The target is the zinc-dependent sulfurtransferase SufU.

Target sequence: MDLSDIYTELIMEHNSSSRNKRHIDRPNMVLKGRNPSCGDEIEIELKVEDNVVKDAAFTGVGCAISQASTSMMIDLIKEKPVSEVEDLINTFLGMIKREITDDEKLEVLDEAAALKNISNMPARVKCAVLSWHTLDDGLKDKE

Starting binder sequence: NMLIEVLMEFGGQSRKIAESFKDFLDENENLFTEDIAMTFFLFMLGGPYSEEELEDLEEEMSPEVFNIFYDFLNQ

Predicted starting complex, target first:
Amino acid sequence: MDLSDIYTELIMEHNSSSRNKRHIDRPNMVLKGRNPSCGDEIEIELKVEDNVVKDAAFTGVGCAISQASTSMMIDLIKEKPVSEVEDLINTFLGMIKREITDDEKLEVLDEAAALKNISNMPARVKCAVLSWHTLDDGLKDKE
Amino acid sequence: NMLIEVLMEFGGQSRKIAESFKDFLDENENLFTEDIAMTFFLFMLGGPYSEEELEDLEEEMSPEVFNIFYDFLNQ
């Protein structure tokens, strides 16, 4: 079986790169998420202006799955309207829950679709979804 | 090969295990779908696992495919 080299490279890039793992200048939203089951702790910083995510970044500790998932989420949401970000969150969570399986619908997730097969490992789902739930909860609190 | 490097640096796997996993995927190339191969990769990337995690994984595939991976894990 030829495992897709592009998916392996994406996970390596997101785990080794510091481009999304940083503090942003003057965030107006700071969201904290913690998964006590696996010890993952993340903090998402956002700059939301005029209902658009102008900048986003994260810090924290976690397994390779949670780190890659969070970094992919950051890339996906930057420069998007909050309503589109909420749609992207619902699509990602739907993918992981096996509620959305249509590849055409999953195309909007871009690189984050590489995590689809986490759905085959229910106990590891928490790592993949922590940042997406953290963001979802934070955006709902600001509406 | 990025697979070996990713498993060592981020998956907590020894070089021996990471190289063995790459060989394992290559040897079963015609048996495993891409979804199965990716599932095993993500399992390895997640690091240490519990018996419950193995039981969950076993439920997601044929006994033949699972037993091949189980044998790999126990070498």

Every structure and binding outcome below comes from computation rather than experiment.

## Mutant 1: F32M, L57N

The starting design is the first reference. Its loop residue F32 rests against target M1, and L57 in helix 4 grazes target N120 and M121. Predicted binding strength for the F32M/L57N mutant is lower than for the reference, which is retained. M32 still meets target M1, and N57 lies against target M121 and P122. However, binder E53 loses its salt bridge to target R124 and binder D56 leaves target P122, suggesting that helix 4 sits less favorably.

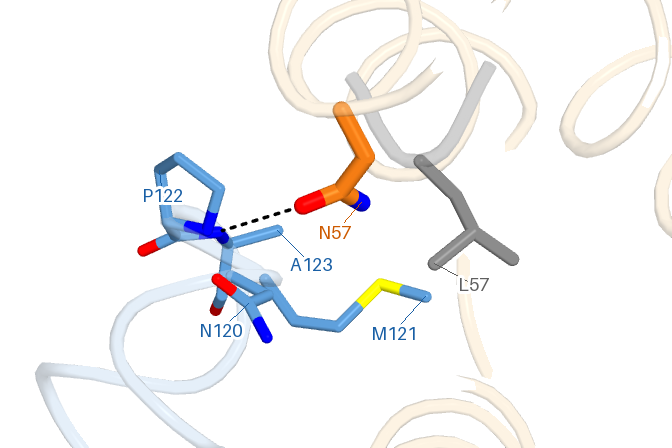
L57N beside target N120, M121, P122 and A123, with the old side chain in gray, the new one in orange and target residues in blue. In every panel, a dashed line is a polar contact in that particular model; some don't hold up in repeat predictions, and the text doesn't count them.

## Mutant 2: E34Q, G46A

In helix 3, E34 only brushes target M1, while the G46 backbone hydrogen-bonds to target R124. Upon E34Q and G46A, the complex is predicted to form more readily, and this mutant becomes the reference. Q34 settles against target M1, and A46 against target R124. Removing a charge near the acidic start of the target may help, as may alanine's preference for helices, but the two effects cannot be separated.

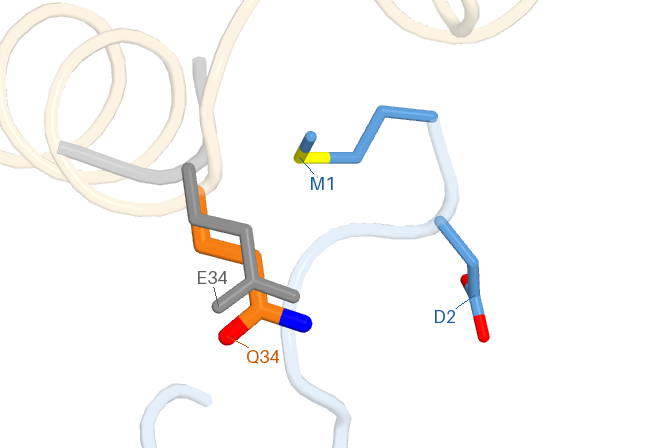
E34Q near target M1 and D2.

## Mutant 3: L25Y, F32N, E53D, E60T

L25 in helix 2 contacts target L3, and F32 grazes target M1. In helix 4, E53 touches target A123 and pairs with R124, while E60 touches target N120 and pairs with R98. The binder bearing these edits is expected to stick far worse than the reference, and they are dropped. No reliable bound arrangement emerges, so the cause is unclear. Polar replacements at 25 and 32 could disturb the binder's own packing.

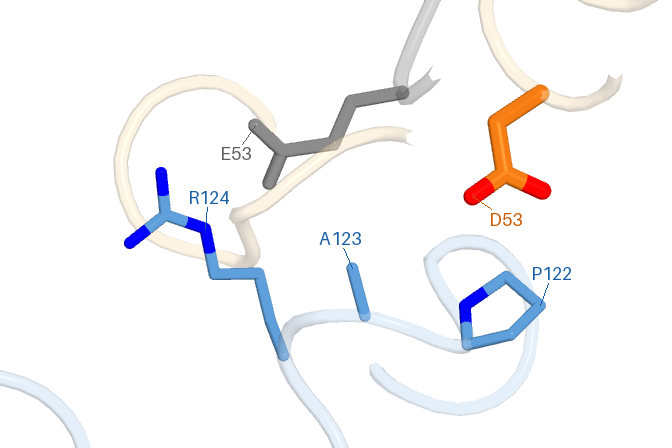
E53D near target P122, A123 and R124, with the mutant superimposed on the reference pose.

## Mutant 4: F10Y, Q34N, F41L, E53N

F10 in helix 1 covers target M12, N15 and S16. Q34 meets target M1, F41 in helix 3 contacts target L3, T8 and I11, and E53 pairs with target R124. Modelled binding strength is far lower than for the reference, which stands. Y10 keeps its partners and N34 meets target L3, but L41 only skims target S4 and T8, and neutral N53 cannot form the salt bridge. Binder L42 and L45 also lose contact with target M121 and A64, respectively. Thinner hydrophobic packing and the missing charge pair probably outweigh a new hydrogen bond from binder D56 to the target A123 backbone.

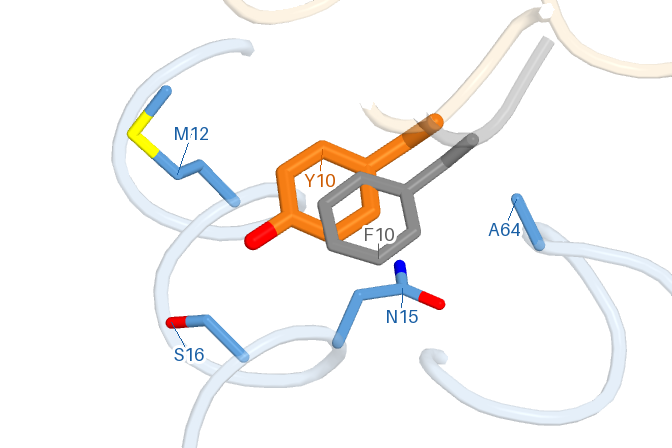
F10Y beside target M12, N15, S16 and A64.

## Mutant 5: M2V, L3I, E53D, E59R

In helix 1, M2 lies against target T8, E9 and M12, and L3 against target T8. E53 pairs with target R124, and E59 in helix 4 has no stable partner on the target. With these edits the complex is predicted to form more readily, making this the new reference. V2 and I3 preserve the old contacts, D53 keeps the salt bridge, and R59 remains unengaged.

Helix 3 gains a hydrogen bond from D35 to target N117 and contacts from T39 to target M121 and L45 to target I65, while F41 leaves target I11 and L42 leaves target M121. The benefit may lie in this reseating. E53D alone is thus unlikely to explain mutant 3.

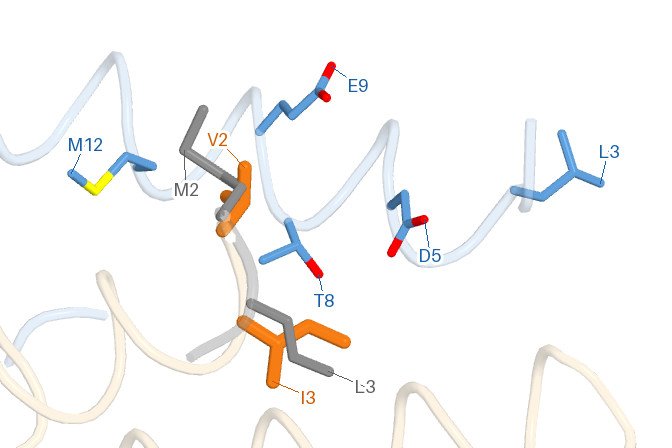
M2V and L3I near target L3, D5, T8, E9 and M12.

## Mutant 6: A46L, E52Y, D53R

A46 sits against target R124, E52 in helix 4 touches target A123, and D53 pairs with target R124. The binder bearing these edits is modelled to stick far worse than the reference, so none is kept. Its position on the target is uncertain. Arginine at 53 would replace attraction to target R124 with repulsion, and the bulkier L46 and Y52 may crowd the same patch.

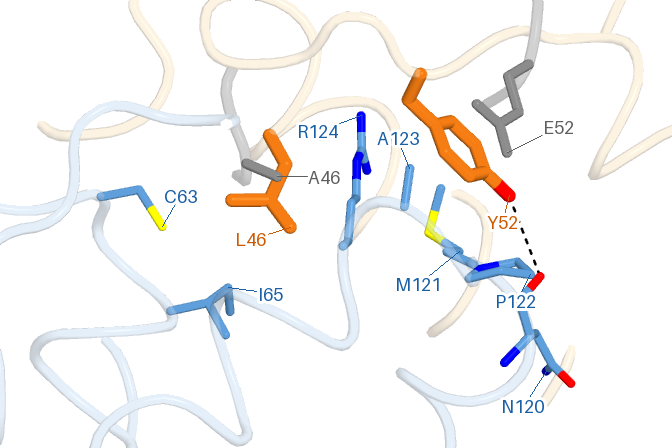
A46L and E52Y near target C63, I65 and N120 through R124.

## Mutant 7: F43Y, L57R, E60I

F43 in helix 3 and L57 both contact target M121, and E60 engages target R98 and N120. Computed binding strength falls far below that of the reference, and the edits are discarded. Y43 still meets target M121, but R57 disengages and I60 touches only target N120. Binder D56 takes over the salt bridge to target R98 and leaves M121, while binder D35 loses target N117. A more polar environment around the target's methionine is a plausible cost.

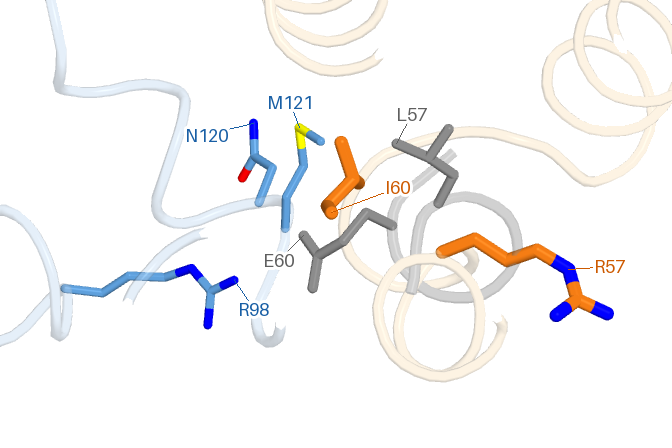
E60I and L57R near target R98, N120 and M121.

## Mutant 8: F43Q

The F43 ring rests on target M121. Upon F43Q, the complex is predicted to form far less readily, and the reference is unchanged. The mutant cannot be placed on the target with confidence. This isolated edit suggests that position 43 depends on phenylalanine's nonpolar ring, whether to cover the methionine or to support the binder's fold.

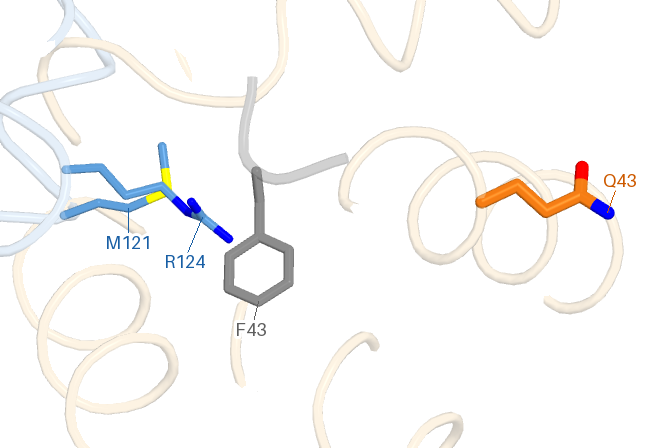
F43Q near target M121 and R124, with the mutant superimposed on the reference pose.

## Mutant 9: F10Q

F10 spans target M12, N15 and S16. The binder bearing F10Q is expected to stick far worse than the reference, so phenylalanine stays. Q10 reaches only target N15. A flexible amide is probably a poor substitute for a broad ring over target M12, even though the neighboring target residues are polar.

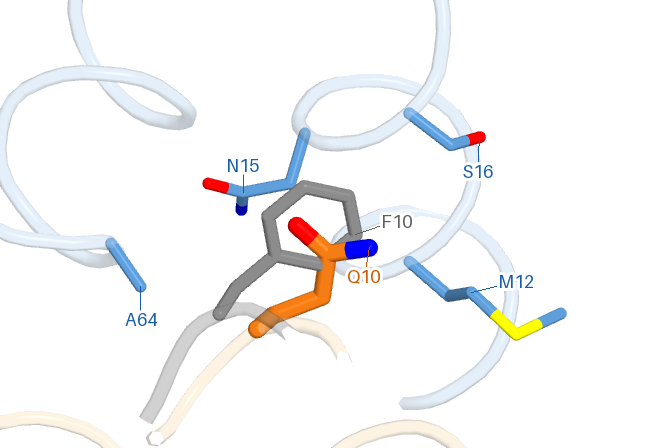
F10Q beside target M12, N15, S16 and A64.

## Mutant 10: V2I, V6A, Q34E, R59K

V2 contacts target T8, E9 and M12, and V6 in helix 1 also meets target M12. Q34 touches target L3, while R59 has no lasting target contact. Predicted binding strength is lower than for the reference, which is kept. I2 and K59 behave like their predecessors, but A6 scarcely reaches target M12 and E34 only brushes target D2 and L3. Binder D56 and L57 also leave target M121, and binder D35 fits less closely against target N117. Reduced cover over both target methionines may account for the decline.

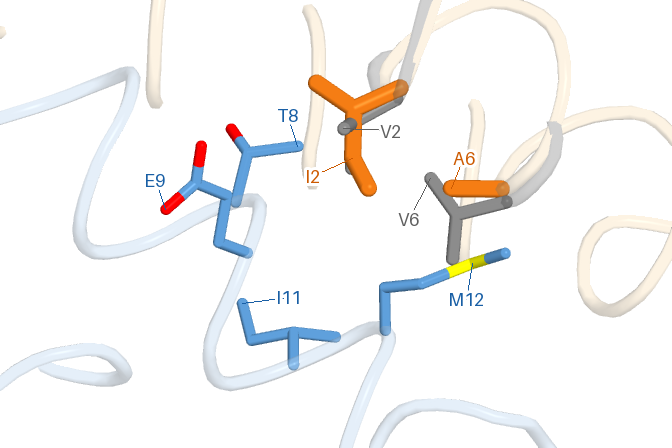
V2I and V6A near target T8, E9, I11 and M12.

## Mutant 11: A37R

A37 in helix 3 makes no consistent contact with the target. Upon A37R, the complex is modelled to form more readily, and the mutant becomes the reference. R37 hydrogen-bonds to target S4 and forms a salt bridge with target D5. A long, positive side chain appears to suit this acidic edge, enough to offset the loss of binder T39 and D56 contacts with target M121 and of the binder G47 hydrogen bond to target R124.

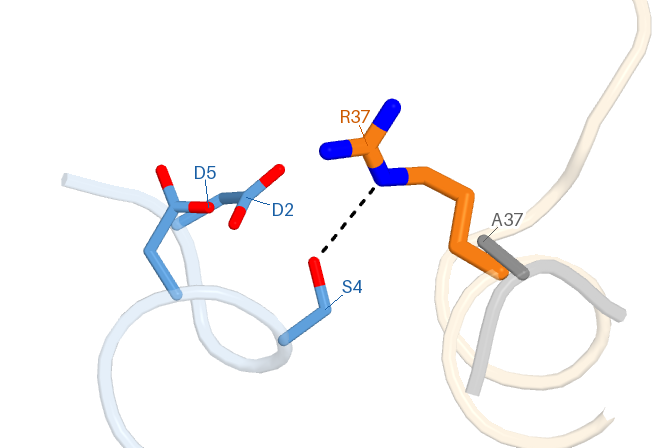
A37R near target D2, S4 and D5.

## Mutant 12: F43W, P48V, D53Q, E60D

F43 contacts target M121. The backbone of loop residue P48 hydrogen-bonds to target R124, which also pairs with D53, and E60 engages target R98 and N120. The binder bearing these edits is predicted to stick far worse than the reference and is set aside. No dependable model of the complex results. The larger ring at 43, the altered loop and the lost charge at 53 are all possible causes.

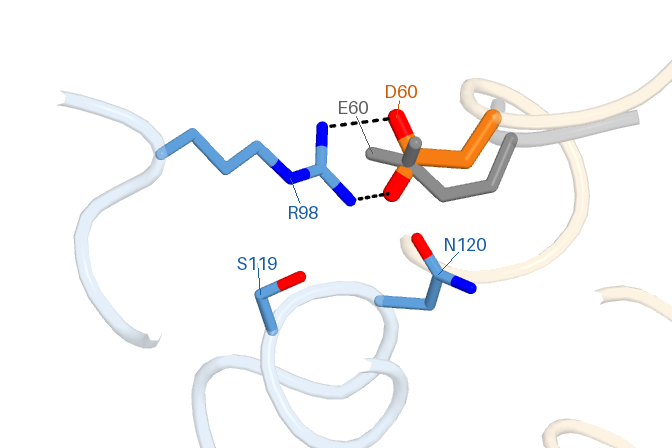
E60D near target R98, S119 and N120.

## Mutant 13: Q34Y, P48E

Q34 touches target D2 and hydrogen-bonds to the backbone of target L3 and S4, while the P48 backbone bonds to target R124. Binding strength is computed to be lower than for the reference, and neither edit is adopted. E48 preserves the backbone bond, and Y34 lies against target L3, S4 and Y7 without glutamine's hydrogen bonds. Binder R37 loses both target S4 and D5, possibly because the ring displaces it.

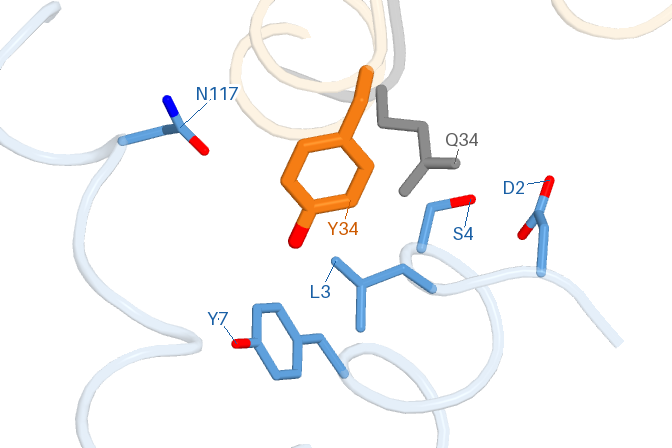
Q34Y near target D2, L3, S4, Y7 and N117.

## Mutant 14: E9R, S50G, M61F

Binder E9 in helix 1 and loop residues S50 and M61 all lack persistent target contacts. With these edits the complex is expected to form more readily, and all three enter the reference. R9 lies against target M12, F61 grazes target N120, and G50 remains unengaged. Binder T39, D56 and L57 now contact target M121, though binder D35 fits less closely against target N117. Fuller cover of both target methionines may explain the gain, which cannot be assigned to one edit.

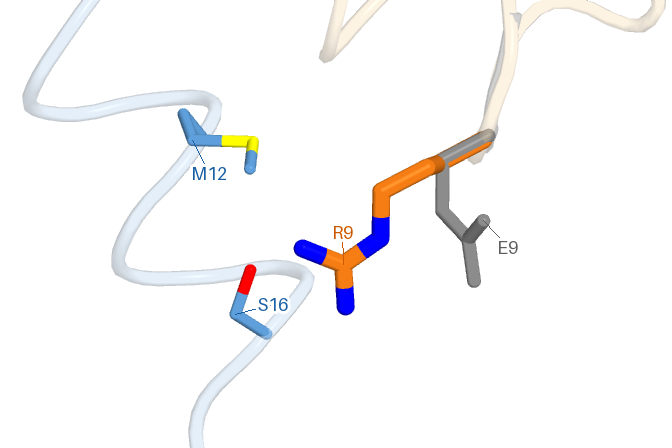
E9R near target M12 and S16.

## Mutant 15: Q34D

Q34 contacts target D2 and L3 and bonds to the backbone of target L3 and S4. The binder bearing Q34D is predicted to stick about as well as the reference, which keeps glutamine. D34 gives up those interactions and places a negative charge near target D2. The contacts do not explain this tolerance, which suggests that position 34 contributes little here.

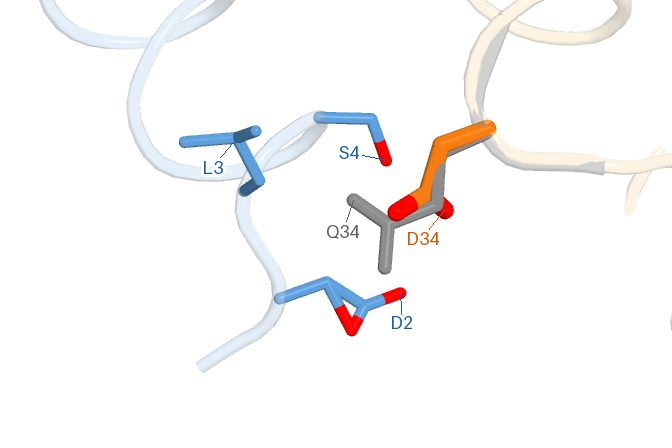
Q34D near target D2, L3 and S4.

## Mutant 16: E5P, F10M, D35S, L42F

In helix 1, E5 touches target M12, and F10 covers target M12, N15 and S16. In helix 3, D35 hydrogen-bonds to target N117, and L42 contacts target I65, N117 and I118. Modelled binding strength is far lower than for the reference, which stands. F42 adds target I11 and L115, binder M38 and F41 gain contacts, and S35 bonds to target N120 instead. However, P5 and M10 disengage, binder V2 and R9 leave target M12, and binder L45 leaves target I65. Helix 1 seems to pull away, plausibly because proline distorts it and the F10 ring is gone.

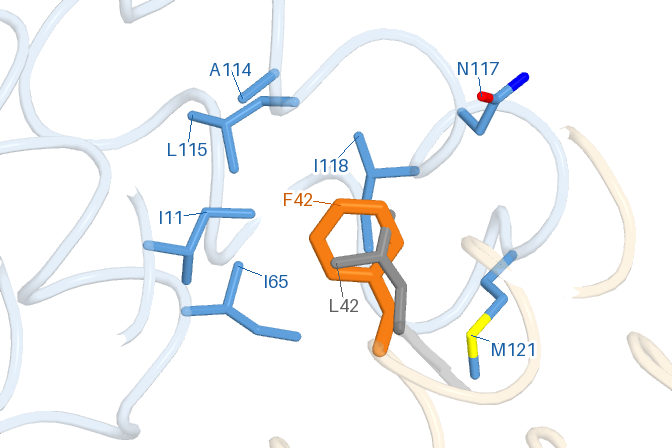
L42F among target I11, I65, A114, L115, N117, I118 and M121.

## Mutant 17: L42A, G47A, D53M

L42 contacts target I65, N117 and I118. The backbone of loop residue G47 hydrogen-bonds to target R124, with which D53 forms a salt bridge. Upon these edits, the complex is predicted to form far less readily, so they are not carried forward. The bound arrangement is unresolved. Alanine at 42 would leave a hydrophobic gap, alanine at 47 may strain the loop, and methionine at 53 offers no countercharge.

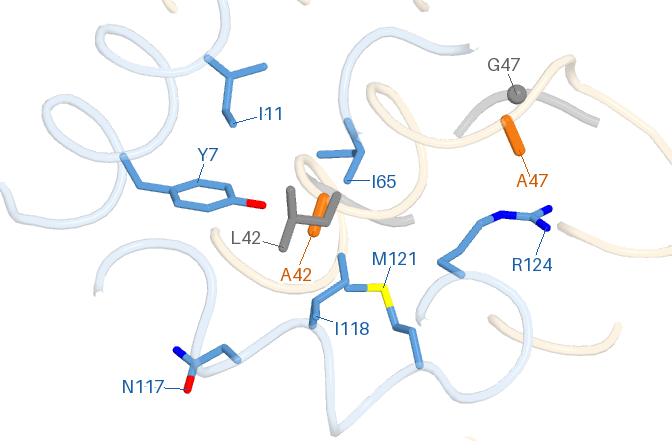
L42A and G47A near target Y7, I11, I65, N117, I118, M121 and R124.

## Mutant 18: E60Q

E60 forms a salt bridge with target R98 and rests against target N120. The binder bearing E60Q is expected to stick about as well as the reference, which keeps glutamate. Q60 hydrogen-bonds to both target residues, while binder D35 gains a bond to target N120 and binder F61 moves against it. These interactions appear to compensate for the lost charge pair.

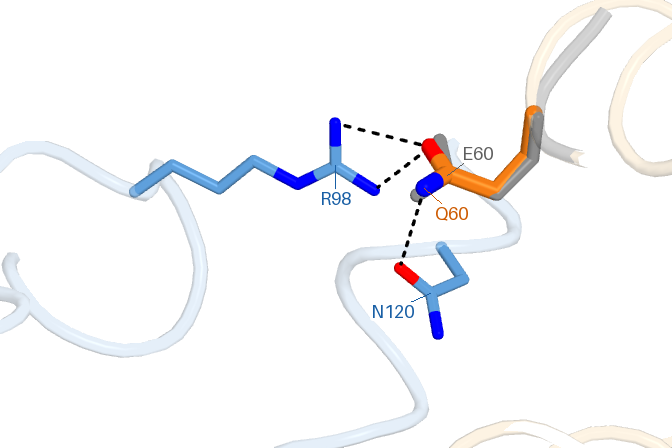
E60Q beside target R98 and N120.

## Final design and target preferences

The best design overall is mutant 14, which carries M2V, L3I, E9R, E34Q, A37R, G46A, S50G, E53D, E59R and M61F. It has a confidently modelled interface and is predicted to bind far better than the start.

Final binder sequence: NVIIEVLMRFGGQSRKIAESFKDFLDENENLFTQDIRMTFFLFMLAGPYGEEDLEDLEREFSPEVFNIFYDFLNQ

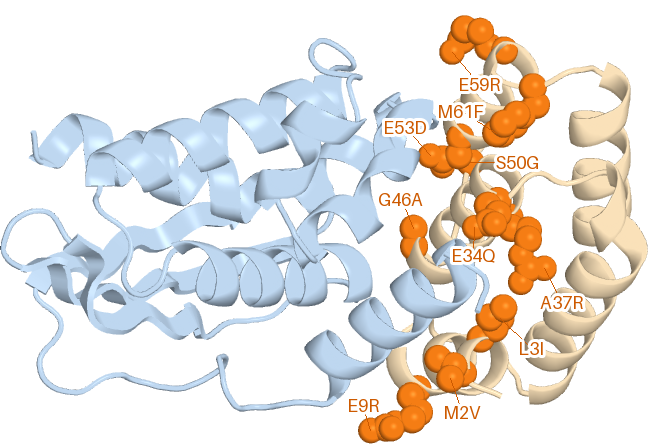
The final complex, with the target in pale blue, the binder in pale orange and side chains that differ from the start as orange spheres.

The predictions favor nonpolar cover for target M12 and M121. Binder F10 and F43 have the clearest support, since glutamine at either position alone causes a large predicted loss. V2, V6 and R9 help surround the first methionine, and T39 and L57 the second. In between, binder F41 meets target T8, while L42 and L45 cover the patch formed by target A64, I65 and I118. Hydrophobic side chains appear to suit these positions, although they change only in combination with others, if at all.

At the edges, the predictions favor arginine at binder 37, near target S4 and D5, although only its hydrogen bond to S4 persists in the final model. They also favor an acid at 53 facing target R124, with a small residue at 46. Every mutant lacking that acid fares far worse, though each has other edits too. Position 60 accepts glutamate or glutamine opposite target R98 and N120, and position 34 accepts glutamine or aspartate.

The predictions argue against polar replacements for F10 and F43 and, less directly, against a neutral or positive residue at 53, proline within helix 1, smaller side chains at 6, 41 and 42, and bulk that crowds target R124 or binder R37.